Edits to an antibody Fv against the molybdopterin synthase sulfur carrier subunit

Target, a bacterial molybdopterin synthase sulfur carrier subunit: MNLTIKYYAFLRDKAGVSSEVIDVDIRTAEELYNLLNEKYQFQIDKSQLRVAVNDEFVDFNTSLVGNDKVVFIPPVAGG

Starting Fv: VH: EVKLLESGGGLVKPGGSLKLSCTASGISFEFLPVSWVRQIPEKRLEWVASIDFEGKTDYPDSVAGRFTISRDNVRNILYLQMSSLRSEDTALYYCARGDHLSYWGQGTLVTVSS VL: DIVMTQAAFSNPVTLGTSASISCRSTKSLQIGENLNRLYWYLQKPGQSPQLLIYQGSSRFSGVPNRFSSSGSGTDFTLRISRVEAEDVGVYYCAQVDWDSATFGGGTKLEIK

Here is the predicted structure of the unmutated complex.
Amino acid sequence: MNLTIKYYAFLRDKAGVSSEVIDVDIRTAEELYNLLNEKYQFQIDKSQLRVAVNDEFVDFNTSLVGNDKVVFIPPVAGG
Amino acid sequence: EVKLLESGGGLVKPGGSLKLSCTASGISFEFLPVSWVRQIPEKRLEWVASIDFEGKTDYPDSVAGRFTISRDNVRNILYLQMSSLRSEDTALYYCARGDHLSYWGQGTLVTVSS
Amino acid sequence: DIVMTQAAFSNPVTLGTSASISCRSTKSLQIGENLNRLYWYLQKPGQSPQLLIYQGSSRFSGVPNRFSSSGSGTDFTLRISRVEAEDVGVYYCAQVDWDSATFGGGTKLEIK
């Protein structure tokens, strides 16, 4: 599925981009975060983050669908 | 259950200043971008300011240098400081939230007239 | 600079039939396969705009499946099947990005 992802703060610094479009085969926001954490080595547990899908805050177990816009929000002040 | 409420509109002379406010309930301004969008009477919608999670602001050329967006995350209030107002700034001003502009207030009317 | 162009009025339709509204942009809005920075909003009389379609063809939460959008790049069409009286209003297409937005002039839906 195609997803649009926005990164803030140290997540953006680790990813090297502020946003990206990716095509991945995953089911939930948690699975997405695990994939990206492995790729970029964010090294922060998802319990310290918030996630928004299409302008609504959701639980990490939320199912994703194609064309979702996903935002990961790290702790304030860059950690 | 998300509600956005604009205020601070009114009649102002050209060259004047006005500060708009937007309050929110059921949602925080803190973590997603928030924007001001204006609607010229009976016609166009025009984006005029945005501010993101990190405080990065952006403006179109039509208002750059004259308008300043800011927010108070503790009070959950978005502001638009407008200066050097012109007659073409006459519009209904909405606050809108999110990357999809999915939540909108009812708007506050600004009239710039001699 | 992107310009979004819409006709001011739709072709009038009978309740229960289909309507189509066209939108054109001066630059391609495509950002991936079947993914475009194209949005549709409805402004009902006396109300604020409400989001219908995001990122080309995706329906926003709570929007009935009789609303659909097609097209890619520079040409887009919103289709409304089984038009109802509450669908009356002005339909705006927009290019929406992380840091800016550009709206079309709006198309008023007319019902016979």

The site spans the target's strands and neighbouring loops. Initially, the heavy chain covers a largely hydrophobic patch of target Y8, A52, F57 and I73, and its CDR-H3 meets target N54, D55, E56 and K69. The light chain reaches target residues including N2, T4, V21 and N67. Numbering is sequential along each chain. All structures and binding outcomes here are computed, not measured. Each design is made from and compared with the best so far, called the incumbent.

Design 1, heavy-chain D99P, is a far poorer predicted binder than the starting Fv. The aspartate lies against target K69 and hydrogen-bonds through its backbone to target D55. The variant cannot be placed reliably, but proline lacks an amide hydrogen and restricts the backbone, so it may disrupt that bond or the loop's shape.

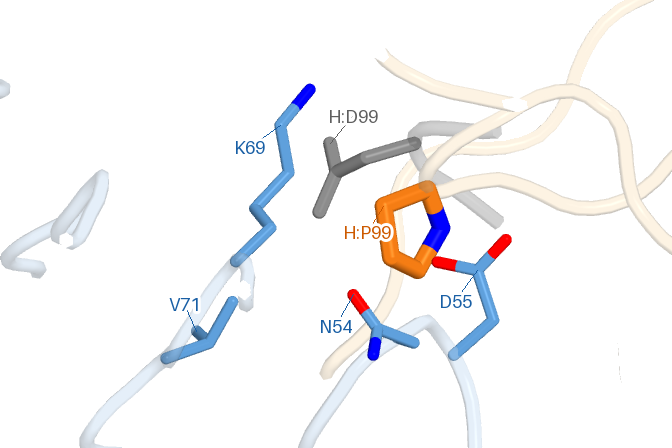
Heavy-chain D99P is overlaid on the earlier pose, with the old side chain gray, the new one orange and target N54, D55, K69 and V71 blue. Here and below, any dashes link polar atoms that lie close in one sampled model; some don't hold up in repeat predictions, and the text doesn't count them.

Design 2, heavy-chain F31S+L32Q+D99E, is also a far poorer predicted binder. Heavy-chain F31 had rested on target R50, F57 and I73, and heavy-chain L32 on target A52, D55 and F57. No dependable pose emerges. Polar replacements probably cover this patch badly, while glutamate keeps a negative charge near target D55, but the effects cannot be separated.

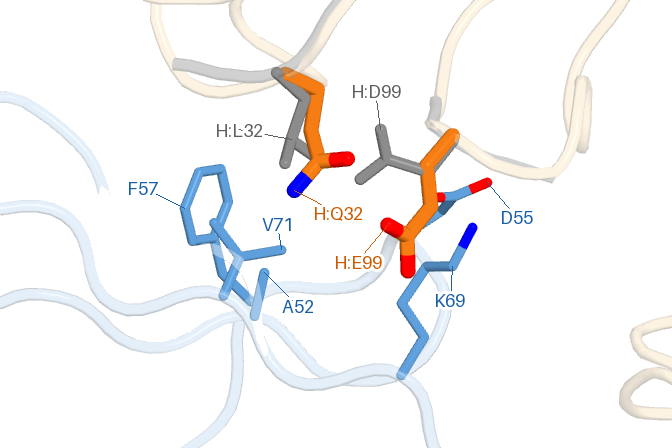
Heavy-chain L32Q+D99E is overlaid on the earlier pose beside target A52, D55, F57, K69 and V71.

Design 3, heavy-chain H100N, is a far better predicted binder and becomes the incumbent. Asparagine keeps the backbone hydrogen bond and packing with target D55, gives up histidine's contacts with target N54, and hydrogen-bonds to target K69 where histidine only packed. The compact amide may be better placed to accept a bond from the lysine.

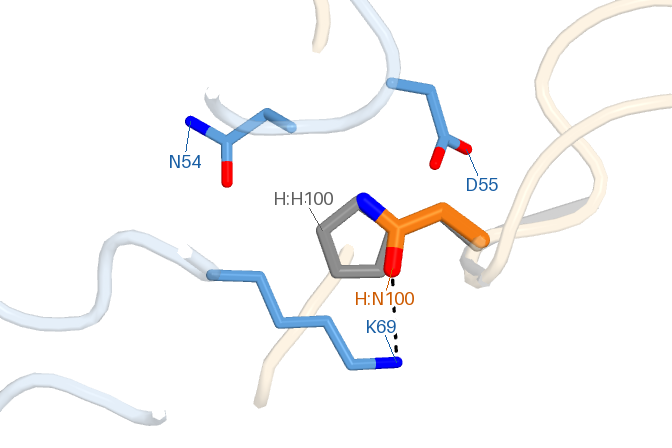
Heavy-chain H100N is shown with target N54, D55 and K69.

Heavy-chain L32M+F53I+D99Y makes design 4 a better predicted binder and the new incumbent. Methionine lies on target D55 and F57, where leucine met A52 and D55. Isoleucine retains target Y8 and I73 but not P74, and heavy-chain D52 loses its packing on target Y8. Tyrosine removes a like charge near target D55, hydrogen-bonds to target Y8, packs against target Y8 and V71, and makes backbone bonds to target D55 and K69. Less repulsion and fuller packing could explain the gain, although no edit is tested alone.

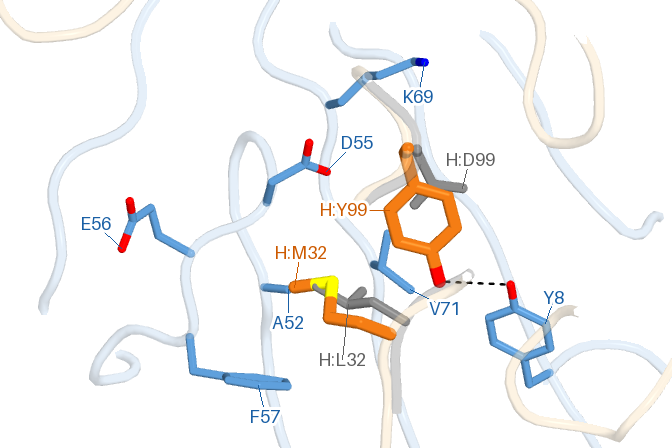
Heavy-chain L32M+D99Y is shown with target residues including Y8, D55, F57 and V71.

Design 5, heavy-chain S28T+M32F+P33L, is a comparable predicted binder, so design 4 stays. Threonine newly reaches target F57, phenylalanine adds target A52, and leucine, like the proline before it, makes no lasting contact. The added packing may be offset by losses elsewhere, including the hydrogen bonds from heavy-chain Y99 to target Y8 and from light-chain W98 to target S19.

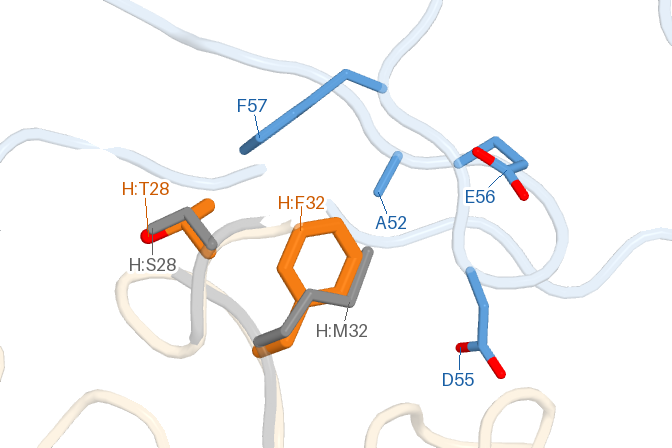
Heavy-chain S28T+M32F is shown with target A52, D55, E56 and F57.

With heavy-chain D52I, design 6 is a poorer predicted binder and is dropped. Both side chains only graze target Y8, so the contacts do not explain the decline.

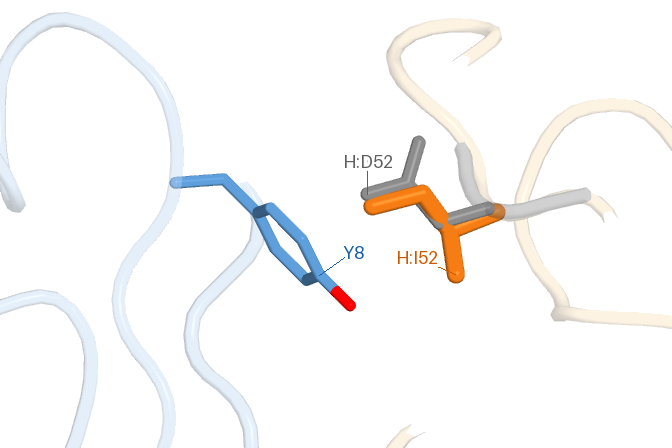
Heavy-chain D52I is shown with target Y8.

Design 7 combines heavy-chain Y99M with light-chain N34L+L35S and is a poorer predicted binder. Methionine keeps the backbone bonds but loses tyrosine's contacts with target Y8. In CDR-L1, backbone bonds to target N2 and N67 disappear, and serine trades leucine's packing on target V21 and N67 for a hydrogen bond to N67. Further bonds to that residue from light-chain Q55 and S58 apparently do not compensate.

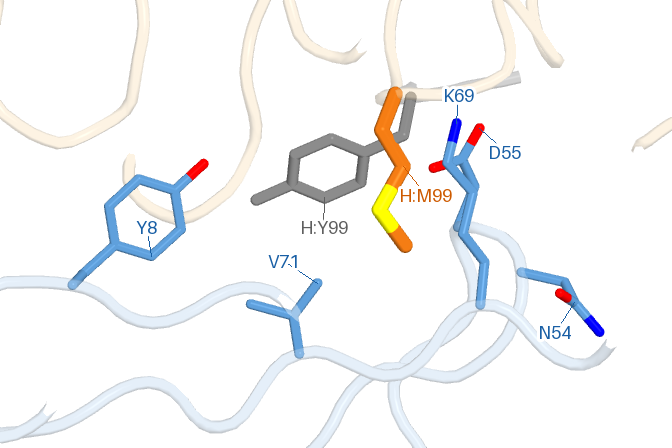
Heavy-chain Y99M is shown with target Y8, N54, D55, K69 and V71.

Design 8, heavy-chain R97Y+Y99H with light-chain Y54F, is about level with the incumbent as a predicted binder and is not retained. Heavy-chain position 97 stays marginal to the interface. Histidine loses the backbone bond to target K69 but preserves the hydrogen bond to target Y8 and packing on Y8 and V71, suggesting that another polar ring can serve here. Phenylalanine still lies against target N54, without tyrosine's hydrogen bond.

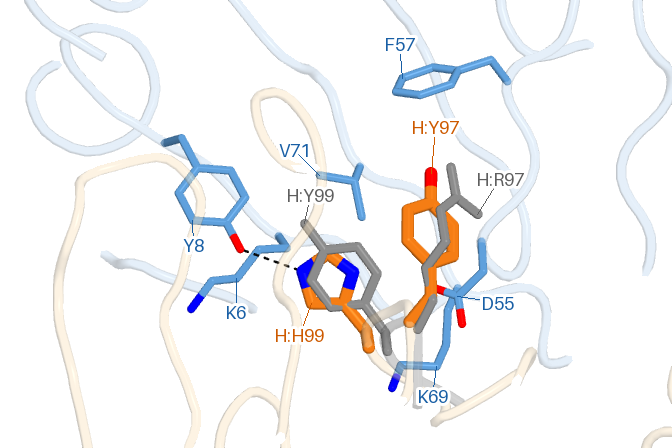
Heavy-chain R97Y+Y99H is shown with target residues including Y8, D55, F57 and V71.

Heavy-chain F31I+Y99S with light-chain G32P yields a poorer predicted binder in design 9. Isoleucine keeps target R50 and F57 but misses I73. Serine bonds to target D55 and K69 but leaves Y8 and V71. Proline makes little contact, and its light-chain neighbours I31 and N34 lose their holds on target V21 and N67. Reduced hydrophobic coverage is a plausible shared cause.

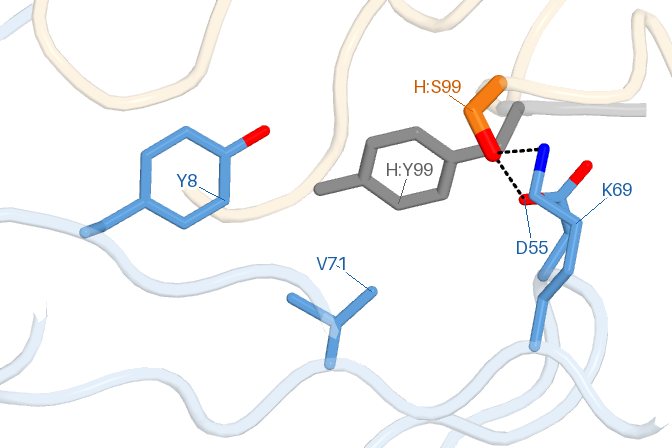
Heavy-chain Y99S is shown with target Y8, D55, K69 and V71.

Design 10, heavy-chain L101F with light-chain Y54D+D97N, is a far poorer predicted binder. Of the replaced residues, only light-chain Y54 had substantial contact, packing and hydrogen-bonding with target N54. Exchanging its ring for a charge may be costly, but the new pose is too uncertain to assign a cause.

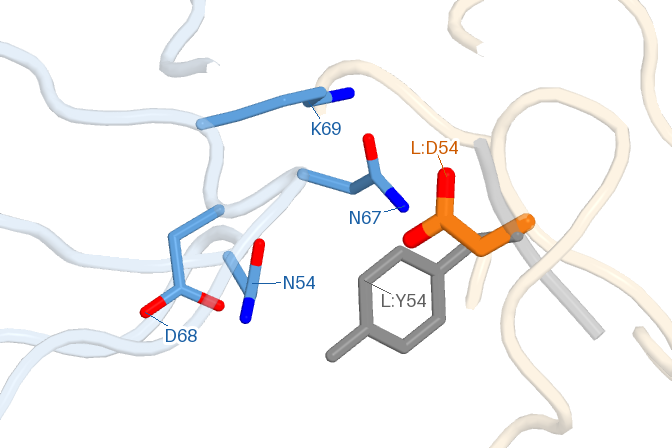
Light-chain Y54D is shown with target N54, N67, D68 and K69.

Heavy-chain I53L leaves design 11 a similar predicted binder, and the incumbent stands. Leucine meets target Y8 and I73 as isoleucine does, consistent with their matching size and hydrophobicity.

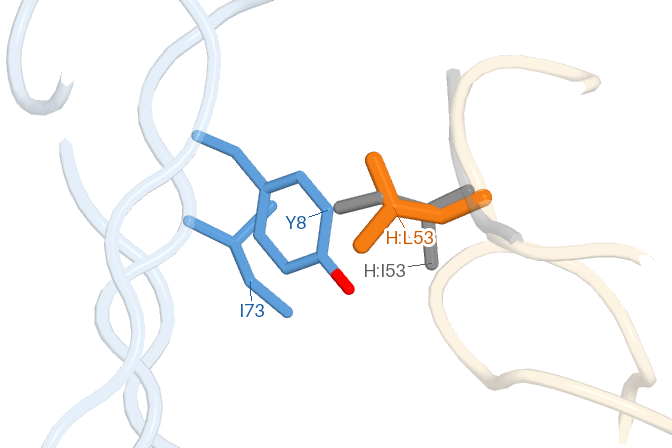
Heavy-chain I53L is shown with target Y8 and I73.

Design 12, heavy-chain G98I, is a far poorer predicted binder. Either residue merely brushes target D55, yet heavy-chain F31 loses target I73, heavy-chain Y99 stops packing on target Y8, and light-chain N34 loses its bond to target N67. These scattered changes suggest that glycine permits a CDR-H3 shape or close fit that a branched side chain disturbs.

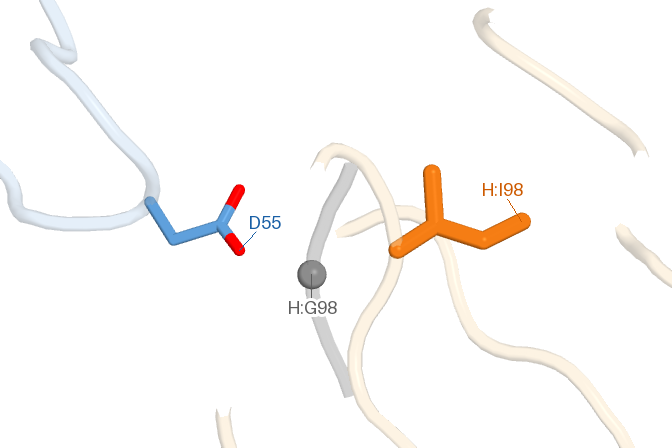
Heavy-chain G98I is shown with target D55.

In design 13, heavy-chain I53T gives a far poorer predicted binder. Threonine retains target Y8 but loses I73, probably because it is smaller and more polar than isoleucine.

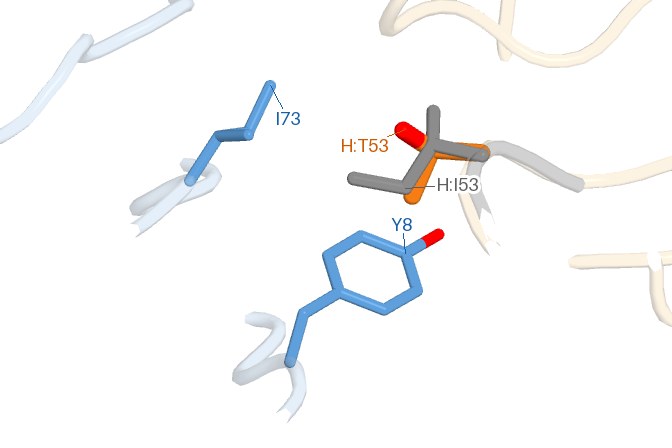
Heavy-chain I53T is shown with target Y8 and I73.

Design 14, light-chain E33K, is essentially unchanged as a predicted binder and is not kept. The hydrogen bond to target N2 comes from the backbone and persists, which likely explains why reversing the charge matters little.

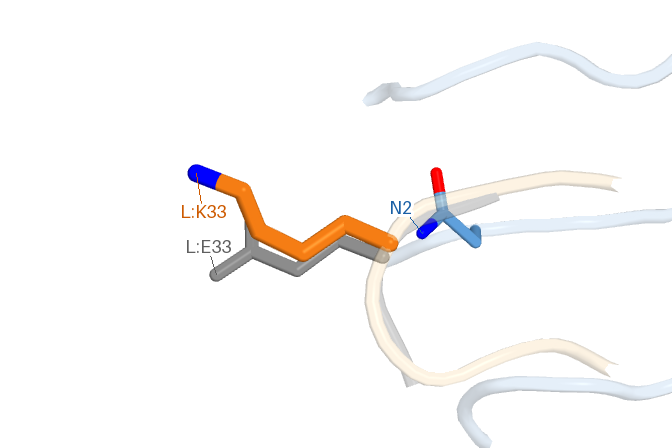
Light-chain E33K is shown with target N2.

With heavy-chain I53E, design 15 is a far poorer predicted binder. Glutamate keeps target Y8 but loses I73, and light-chain W98 loses target V71. Since glutamate is not short, the result suggests that this position needs nonpolar character as well as reach.

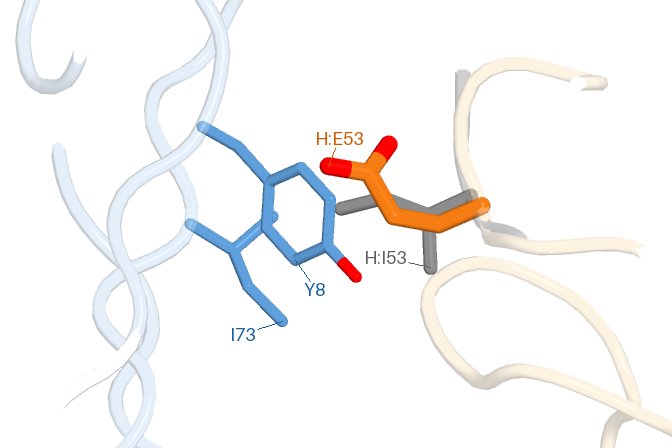
Heavy-chain I53E is shown with target Y8 and I73.

Light-chain N34H makes design 16 a comparable predicted binder, leaving the incumbent in place. The backbone bond to target N67 survives, so histidine appears to support the same loop arrangement as asparagine.

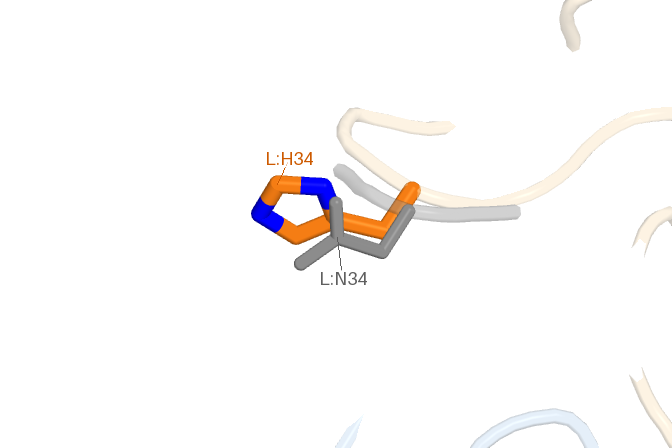
Light-chain N34H is shown with no target residue near enough to draw.

Design 17, heavy-chain I53L+G98R with light-chain Y54W, is a far poorer predicted binder. Its pose is too uncertain to reveal new contacts. Heavy-chain I53L was neutral alone, which points to the other edits. Arginine replaces the glycine beside target D55, where isoleucine was already costly, and tryptophan may fit poorly where tyrosine met target N54.

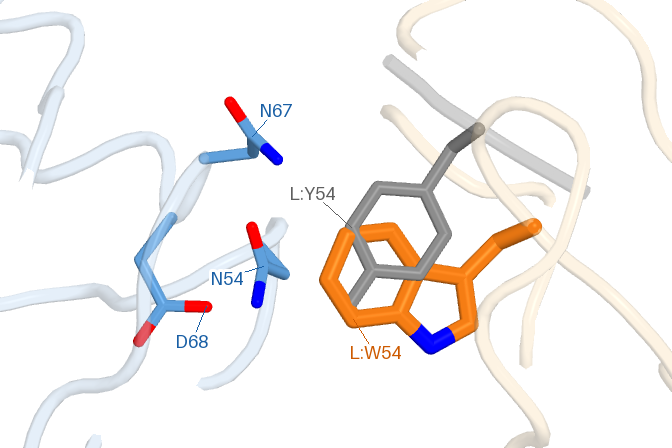
Light-chain Y54W is shown with target N54, N67 and D68.

Design 18, light-chain Y39F, is a similar predicted binder and is not adopted. Removing the hydroxyl eliminates a hydrogen bond to target K69, while heavy-chain Y103 gains packing on target E56. The lost bond seems dispensable, perhaps because heavy-chain Y99 and N100 still engage the lysine.

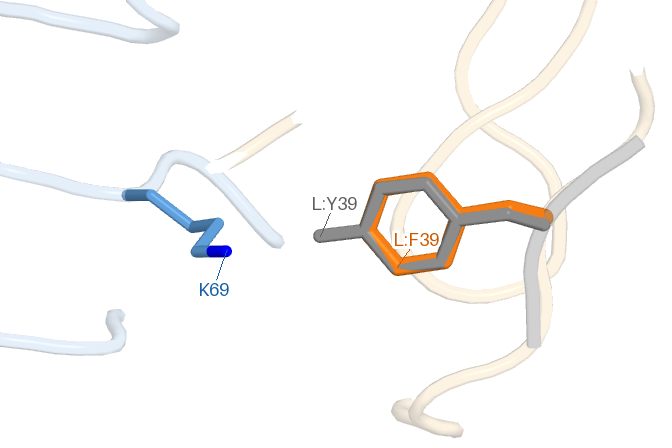
Light-chain Y39F is shown with target K69.

The best design overall is design 4, which carries heavy-chain L32M+F53I+D99Y+H100N. It is a far better predicted binder than the start, with a confidently modelled interface.

Final Fv: VH: EVKLLESGGGLVKPGGSLKLSCTASGISFEFMPVSWVRQIPEKRLEWVASIDIEGKTDYPDSVAGRFTISRDNVRNILYLQMSSLRSEDTALYYCARGYNLSYWGQGTLVTVSS VL: DIVMTQAAFSNPVTLGTSASISCRSTKSLQIGENLNRLYWYLQKPGQSPQLLIYQGSSRFSGVPNRFSSSGSGTDFTLRISRVEAEDVGVYYCAQVDWDSATFGGGTKLEIK

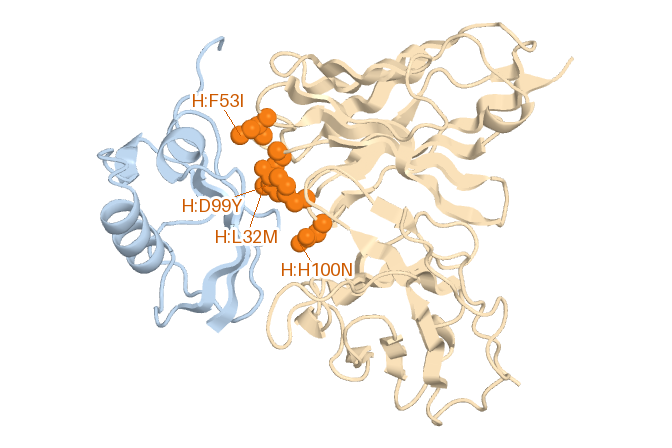
The final complex is shown with the target pale blue, the binder pale orange and side chains that differ from the start as orange spheres.

Against this target, the predictions favor nonpolar cover of its Y8, F57 and I73 alongside neutral hydrogen-bonding partners for its D55 and K69. On the heavy chain, the clearest preferences are asparagine over histidine at 100, glycine at 98, and isoleucine or leucine at 53. Combined edits suggest, less firmly, phenylalanine at 31, a hydrophobic residue at 32, and a polar ring such as tyrosine or histidine at 99. Heavy-chain E54, salt-bridged to target R12, and light-chain W98, spread across the target's strands, also carry the modelled interface but are untested.

The predictions tolerate light-chain E33K, N34H and Y39F, and are compatible with tyrosine or phenylalanine at light-chain 54. They disfavor polar or acidic residues at heavy-chain 53, bulk at heavy-chain 98, proline at heavy-chain 99 and, for no evident contact reason, isoleucine at heavy-chain 52. They consistently favor keeping target I73 covered by both heavy-chain 31 and 53.